# Interface mutations in a minibinder against a YlbF family regulator

The starting design was a helical minibinder of 94 residues, modelled against a YlbF family regulator from Bacillota.

Target sequence: MNEDLKNETKAYIDRIKKTDAYVDYLNYKSILERQPELKAQVDAFRRKSFEIQAGHKYGYFNAYENLLNLRSQNNDLLNEAIVKSFLEAELKVSKMLTDILATFAEEVDFDLDFLQE

Starting binder sequence: SKMKILLVLLIIAKIAIQAHGGKGAEKQAKKLTKLEKKIKKDGDEKVQQNQQELIQILKEYLEKNKDDSDNPNIKVVRLIYTLVAKQYEDAIEN

Predicted structure:
């Protein structure tokens, strides 16, 4: 990637990091990181959620029901103000990044249609 | 549409897996090609089922290539995995 394009890309990413969504995410992440025992519980919950979604090899498991059970089992954790704020901020950032990737794919006009066979 | 967003994420992840060429790249790329056709056929009707299948395929590749986590293509796959998983969680919660 040429140097000018690399610098413009970094500048664009810096603008993303200055959005309210990203600033909130970084603030709550920072607060959570200062509480290592709570952070470990949040990270264990996050990993377990992703593991349930991936399922097993014969994974017609009801991921919906298993995720509801996971949330119920962690109700006190998820109702802690900083944990709730962090997870909500994380979701907002993930939606923003998804929209950016979708917009990039739309606007770059790279031929993706050759895969439609 | 939710189907188009899912297709974009799948295609980016497939390109990254093929560029990486790590353990199981050909197998996972074939699975992604099959899933791509299924998503186009299903449209928006089975988005959550198709999201879960994408999550499965990407998680398997990340596990097989756990020791190469600093590779830029692995970082792309990990990002796509995270984004799809967050979308799936959001849909279930609501």
């Amino acid at each position: 990637m040429n140097e000018d394009l690399k610098n413009e890309t970094k500048a664009y990413i810096d603008r993303i990091k200055k959005t309210d969504a990203y600033v909130d995410y970084l603030n709550y992440k920072s607060i959570l990181e200062r509480q290592p025992e709570l952070k470990a519980q949040v990270d264990a919950f996050r990993r377990k959620s992703f593991e349930i979604q991936a399922g097993h090899k014969y994974g017609y498991f009801n991921a919906y029901e298993n995720l509801l059970n996971l949330r119920s089992q962690n109700n006190d954790l998820l109702n802690e103000a900083i944990v709730k704020s962090f997870l909500e901020a994380e979701l907002k950032v993930s939606k923003m990044l998804t929209d950016i990737l979708a917009t990039f794919a739309e606007e770059v006009d790279f031929d993706l249609d050759f895969l439609q066979e | 549409s939710k189907m188009k967003i899912l297709l974009v994420l799948l295609i980016i992840a497939k390109i990254a897996i093929q560029a990486h060429g790590g353990k199981g790249a050909e197998k996972q790329a074939k699975k992604l090609t099959k899933l791509e056709k299924k998503i186009k056929k299903d449209g928006d009707e089975k988005v959550q089922q198709n999201q879960q299948e994408l999550i499965q395929i990407l998680k398997e590749y990340l596990e097989k290539n756990k020791d190469d986590s600093d590779n830029p293509n692995i970082k792309v796959v990990r990002l796509i995995y995270t984004l799809v998983a967050k979308q799936y969680e959001d849909a279930i919660e609501n």

Binder helix 4 supplied most of the interface, touching target F50 and Q53, the stretch from A63 to R71, and the helical face from E90 to T98. Binder helix 3 lay beside target Q53 and A54, while helix 1 reached target A105 and L112. All structures and effects on binding described here were predicted by computer, not measured in a laboratory.

Each candidate combined several binder mutations and was compared with the incumbent, the best design up to that point.

## Helix 4 and its flanking contacts

Candidate 1 carried L83→Y, K86→W and E89→L. L83 had rested on target S94 and L97, K86 had lain against target F50, L91 and S94 while forming a salt bridge with E90, and E89 had hydrogen-bonded to target S49 and Q53. Computed binding went down sharply, and no reliable complex was obtained. Crowding by the aromatic rings or the loss of polar bonds may have been responsible.

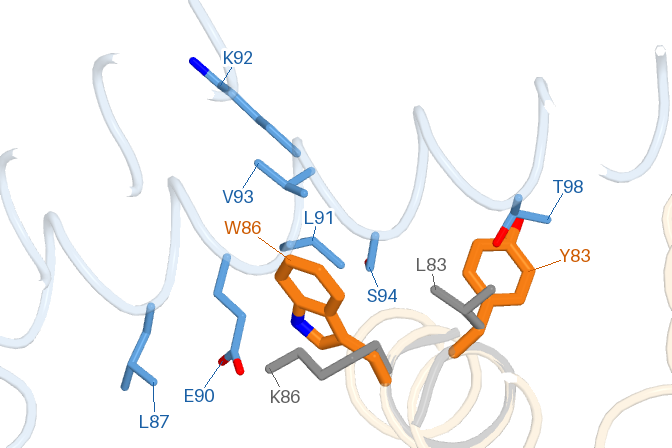
K86→W and L83→Y laid onto the incumbent's pose near target E90, L91 and S94, with old side chains gray, new ones orange and target residues blue. The close-ups each come from a single predicted structure, whose polar contacts are dashed; the text follows the consensus of the predictions, so the two can differ.

Candidate 2 combined V8→S, I55→L and A85→S. V8 had touched target A105, I55 target Q53 and A54, and A85 target F50. The set was predicted to be neutral and was not kept. S8 shifted to target A102, L55 retained the same partners, and S85 added a hydrogen bond to target Q53. Binder L9 and I12 gained contacts while T82 and K86 left target F50, so gains and losses may have cancelled.

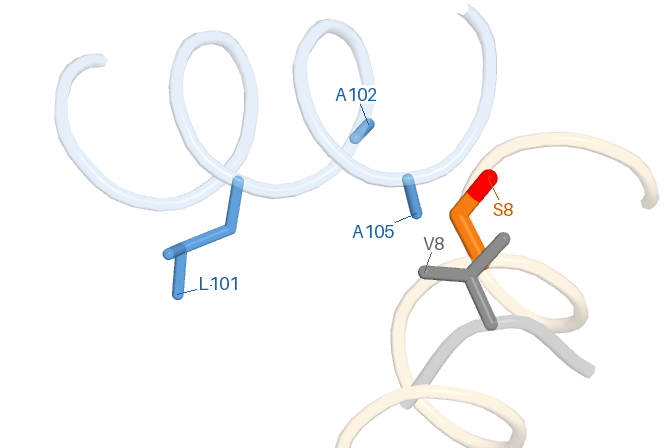
V8→S beside target L101, A102 and A105.

Candidate 3 introduced I55→K, K59→E and E93→K. I55 had contacted target Q53 and A54, K59 target E51 and A54, and E93 had formed a salt bridge with target R71. It ranked far worse and could not be placed with confidence. Repulsion was a plausible cause, since the original pose would put E59 near target E51 and K93 near target R71.

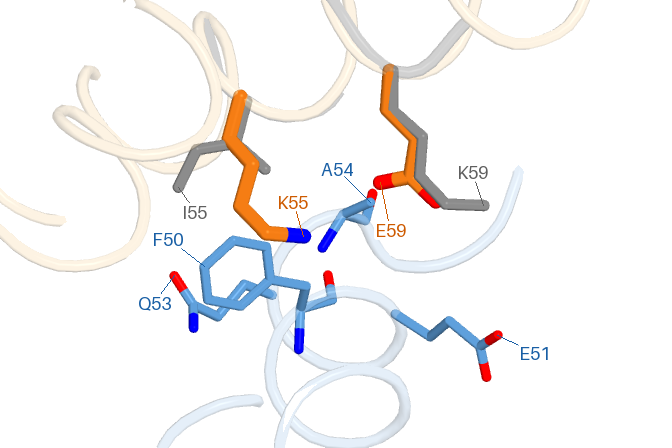
I55→K and K59→E laid onto the incumbent's pose, with target E51, Q53 and A54.

In candidate 4, the mutations were I11→M, E36→F and E89→Q. I11 had leaned on target L112, E36 had no stable partner, and E89 had bonded to target S49 and Q53. Predicted affinity was lower. The pose was uncertain, leaving no contacts to explain the decline.

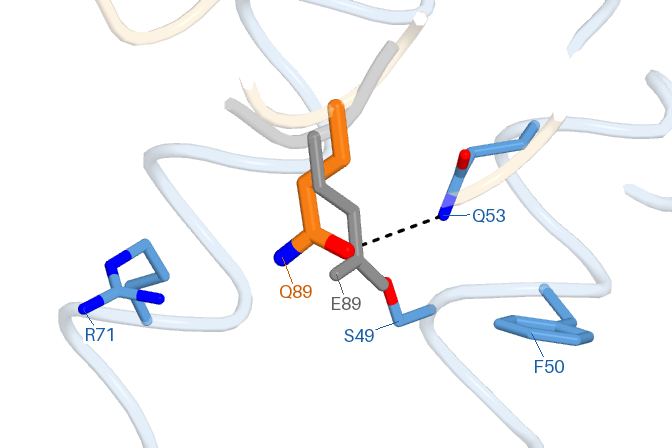
E89→Q among target S49, F50, Q53 and R71.

Candidate 5 contained I5→S, I11→V and D90→F. I5 had grazed target T98 and A102, I11 had met target L112, and D90 had rested on target L91 while pairing with K95. The predicted effect was negative, with no dependable pose. Phenylalanine could not have preserved the salt bridge, although the smaller side chains on helix 1 may also have mattered.

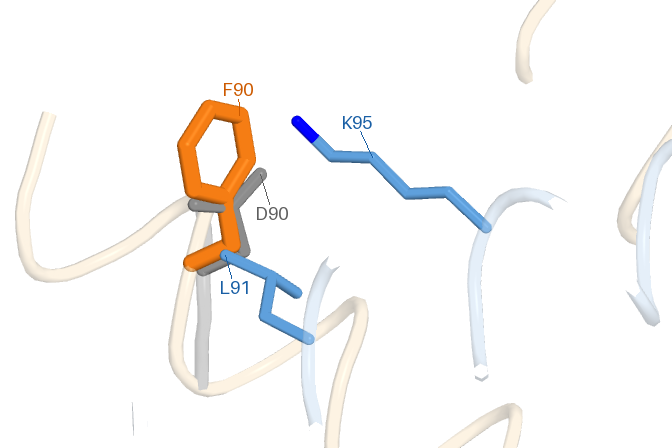
D90→F next to target L91 and K95.

Candidate 6 brought together I12→V, I80→M and E89→V. Both isoleucines had made marginal contact with target L101, whereas E89 had hydrogen-bonded to target S49 and Q53. Computed binding fell steeply, and the binder's position was unresolved. A valine side chain cannot form hydrogen bonds, so those polar target groups may have been left unsatisfied.

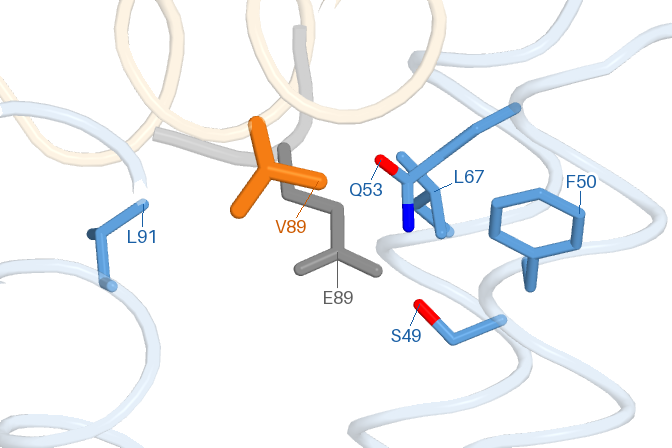
E89→V with target S49, F50 and Q53.

## The surface around target Q53

Candidate 7 carried I11→W, Y88→T and E89→M. I11 had touched target L112, Y88 had covered target Q53, A63 and L67, and E89 had bonded to target S49 and Q53. The combination was predicted to be strongly deleterious and gave no trustworthy complex. Another nonpolar residue at position 89 was one possible cause, alongside the lost ring at 88 and added bulk at 11.

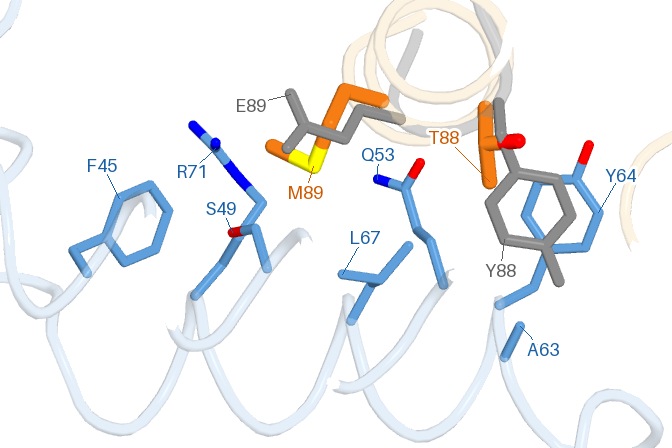
E89→M and Y88→T near target S49, Q53, A63 and L67.

Candidate 8 combined Q56→F, L83→E and E89→Q. Q56 had hydrogen-bonded to the backbone of target A54, L83 had lain on target S94 and L97, and E89 had engaged target S49 and Q53. Predicted affinity was much lower, and no clear pose emerged. Losing the backbone bond or bringing a charge against target L97 could each have been costly.

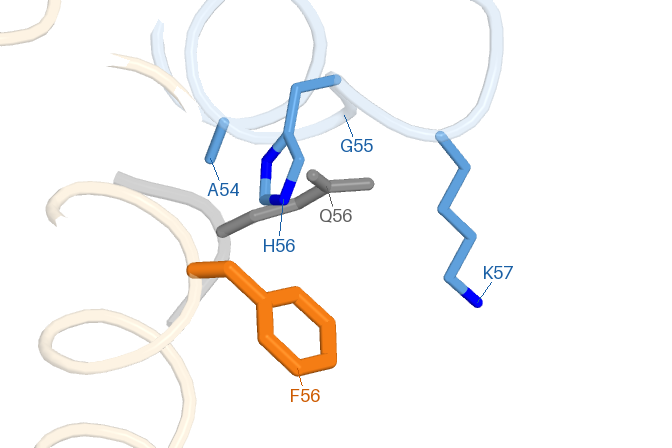
Q56→F beside target A54, G55 and H56.

Candidate 9 introduced I5→K, Q52→L and E89→Q. I5 had brushed target T98 and A102, Q52 had bonded to the backbone of target Q53, and E89 to target S49 and Q53. It ranked about level with the incumbent, which remained in place. K5 formed a salt bridge with target D99, L52 settled against target Q53, H56, Y60 and A63, and Q89 kept a bond to target Q53. A negative charge at position 89 therefore appeared dispensable in this setting.

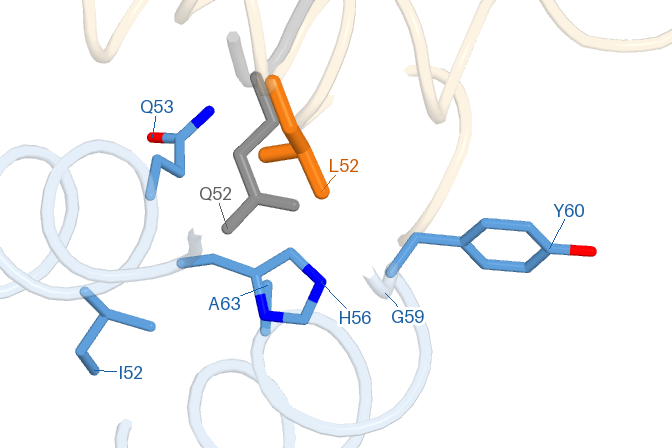
Q52→L among target Q53, H56, Y60 and A63.

Candidate 10 comprised E36→W, I55→L and Y88→R. E36 had lacked a consistent contact, I55 had touched target Q53 and A54, and Y88 target Q53, A63 and L67. Computed binding was essentially unchanged, and the mutations were not retained. W36 and R88 only skimmed the target, while L55 kept the existing packing. New hydrogen bonds, from Y81 to the backbone of target F50 and from the binder backbone to target Q53, may have offset the loss of the ring and of the Q52 hydrogen bond.

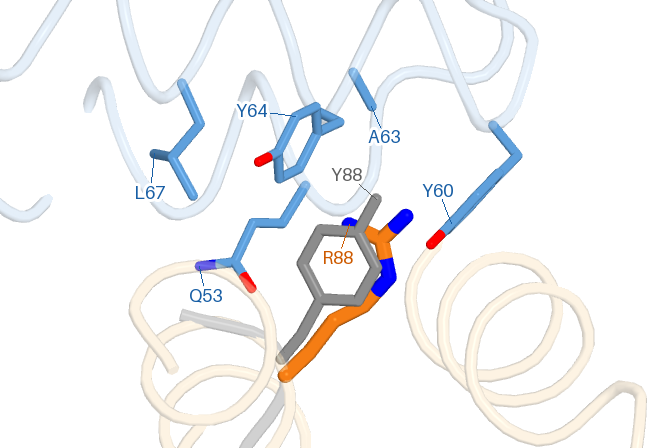
Y88→R near target Q53, Y60, A63 and L67.

## The target's S94–L101 face and binder helix 3

Candidate 11 carried L83→N, D90→I and I92→M. L83 had contacted target S94 and L97, D90 target L91 and K95, and I92 target Y64. The predicted effect was strongly negative, and the binding mode was undefined. A polar amide beside target L97 and a hydrocarbon beside target K95 were both plausible mismatches.

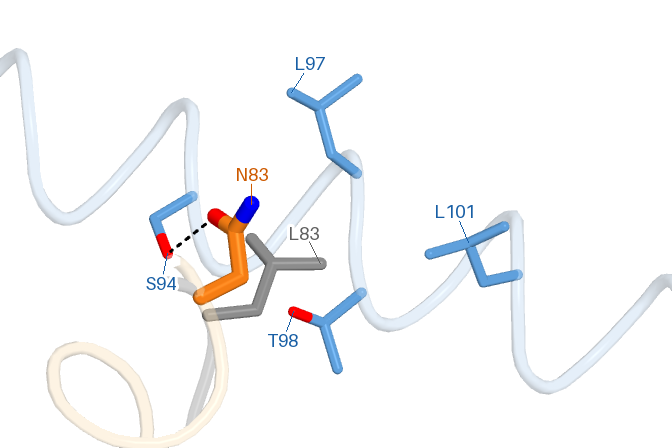
L83→N facing target S94, L97, T98 and L101.

In candidate 12, K40→E accompanied Y81→F and L83→F. K40 had just reached target Q116, Y81 had rested on target F50, and L83 on target S94 and L97. This candidate ranked far worse and lacked a credible pose. Hydrophobicity alone may not have sufficed at position 83, though the missing hydroxyl at 81 and reversed charge at 40 could not be excluded.

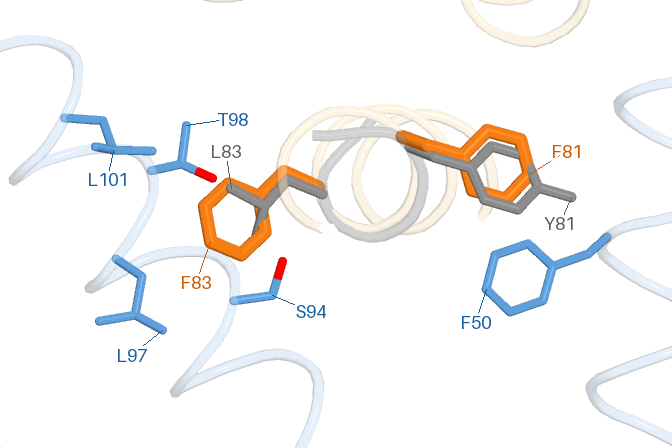
L83→F and Y81→F with target F50, S94 and L97.

Candidate 13 contained I12→L, E36→L and Q52→N. I12 had lightly touched target L101, E36 had no regular partner, and Q52 had bonded to the backbone of target Q53. The set was predicted to be deleterious. Asparagine may have been too short for that bond and too polar to pack as leucine had, but the complex was too uncertain to show this.

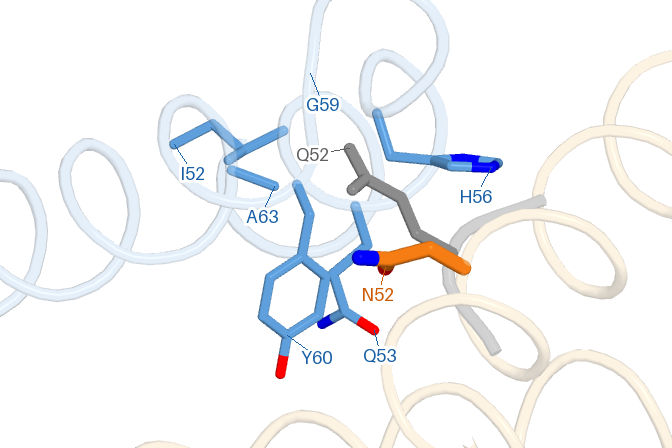
Q52→N near target Q53, H56, Y60 and A63.

Candidate 14 combined I55→H, L79→K and L83→M. I55 had lain against target Q53 and A54, L79 had grazed target L97, and L83 had met target S94 and L97. Predicted affinity was far lower, with no settled placement. A charge near target L97, or loss of leucine's branched shape at 83, may have disturbed this patch.

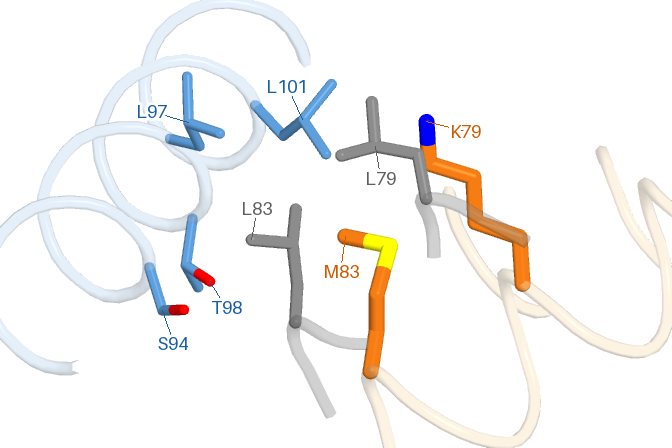
L83→M and L79→K opposite target S94, L97 and L101.

Candidate 15 introduced I5→L, I55→Q and I80→W. I5 had made glancing contact with target T98 and A102, as had I80 with target L101, while I55 had rested on target Q53 and A54. Computed binding went down. No reliable pose was available, so crowding by tryptophan remained only a possible explanation.

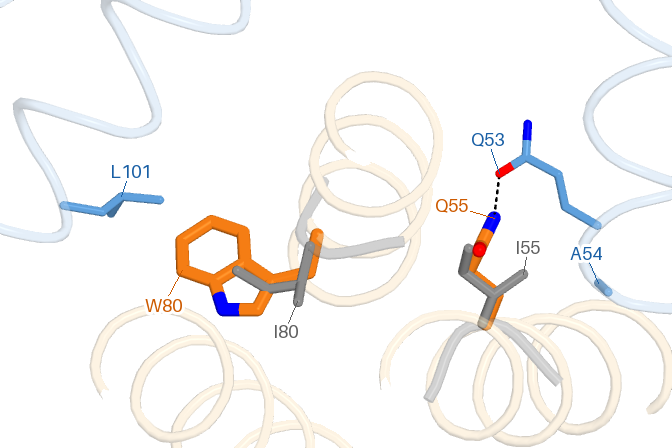
I55→Q and I80→W with target Q53, A54 and L101.

## Target F50 and the Y60–R71 helix

Candidate 16 carried I55→Q, K86→L and E93→M. I55 had touched target Q53 and A54. K86 had lain against target F50, L91 and S94 and formed a salt bridge with E90, while E93 had paired with target R71. The candidate ranked far better and became the incumbent, carrying all three mutations forward.

Q55 added a hydrogen bond to target Q53, L86 lay against target F50, E90 and S94, and M93 spread across target Y64, L67, L68 and R71. Binder E89 gave up its bond to target Q53 and took over the pairing with target R71. Nonpolar side chains probably suited these partly hydrophobic surfaces better than charged ones, which are costly to strip of water, although no mutation was tested alone.

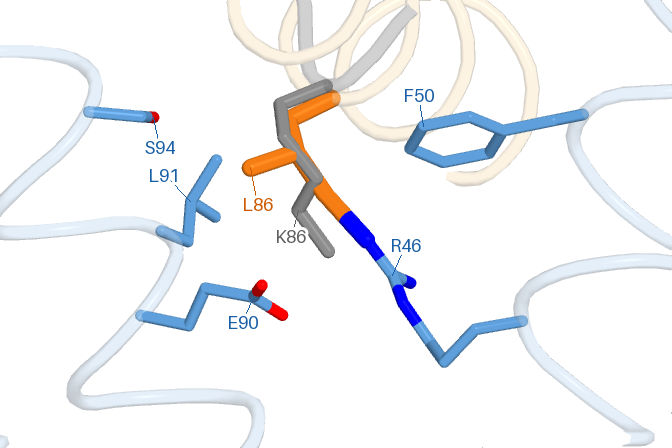
K86→L among target F50, E90, L91 and S94.

Candidate 17 added Q52→L, E89→Q and I92→V. In the new incumbent, Q52 had bonded to the backbone of target Q53, E89 had formed salt bridges with target R46 and R71 and a hydrogen bond with S49, and I92 had touched target Y64. The predicted effect was positive, and these mutations were kept.

L52 nestled against target Q53, Y60 and A63, Q89 retained the bond to target S49, and V92 contacted target Y64, L67 and L68. M93 exchanged target Y64 and L68 for F45 and bonded through its backbone to target R71. Broader nonpolar packing may have outweighed the lost salt bridges. Because Q52→L and E89→Q also occurred in neutral candidate 9, any benefit from them seemed to depend on the accompanying residues.

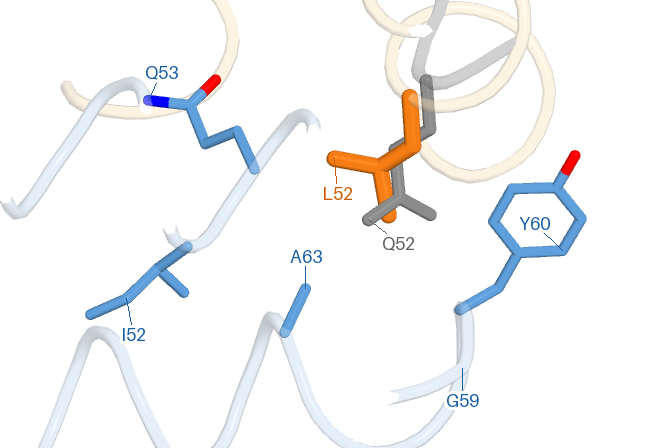
Q52→L beside target Q53, Y60 and A63.

## The interface as a whole

Candidate 17 was the best design overall and ranked far better than the start. It carried Q52→L, I55→Q, K86→L, E89→Q, I92→V and E93→M, and its interface was predicted with confidence.

Final binder sequence: SKMKILLVLLIIAKIAIQAHGGKGAEKQAKKLTKLEKKIKKDGDEKVQQNQLELQQILKEYLEKNKDDSDNPNIKVVRLIYTLVALQYQDAVMN

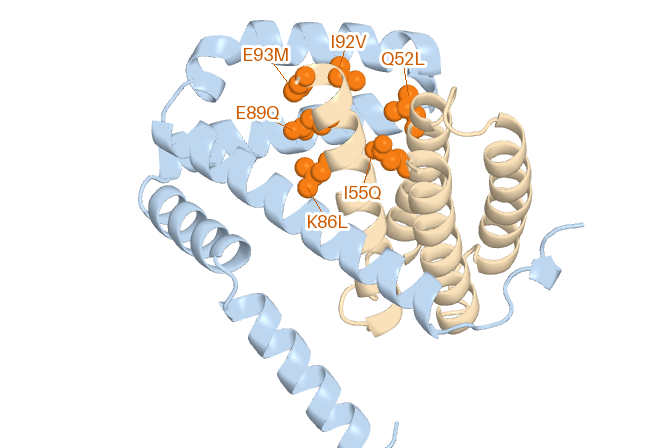
The whole final complex, with the target pale blue, the binder pale orange and side chains that differ from the start as orange spheres.

The predictions favored an interface carried by binder helix 4, with largely nonpolar packing in two areas. Binder Y81, T82, A85 and L86 surrounded target F50. Binder L52, Y88, V92 and M93 covered the target helix from Y60 to R71, although arginine at 88 was tolerated in one combination. Polar residues suited the sites with specific partners: Q55 with target Q53, Q87 with target T98, Q89 with target S49, and D90 with target K95.

What to avoid was less certain, because mutations always came in groups. Every candidate that replaced binder L83 or made position 89 nonpolar ranked far worse, and those that replaced I11, made D90 hydrophobic or reversed the charges at 59 and 93 also had lower predicted affinity. Overall, the predictions favored keeping leucine at 83, a hydrogen-bonding side chain at 89 and an acid at 90, with medium-sized hydrophobic residues at 52, 86, 92 and 93.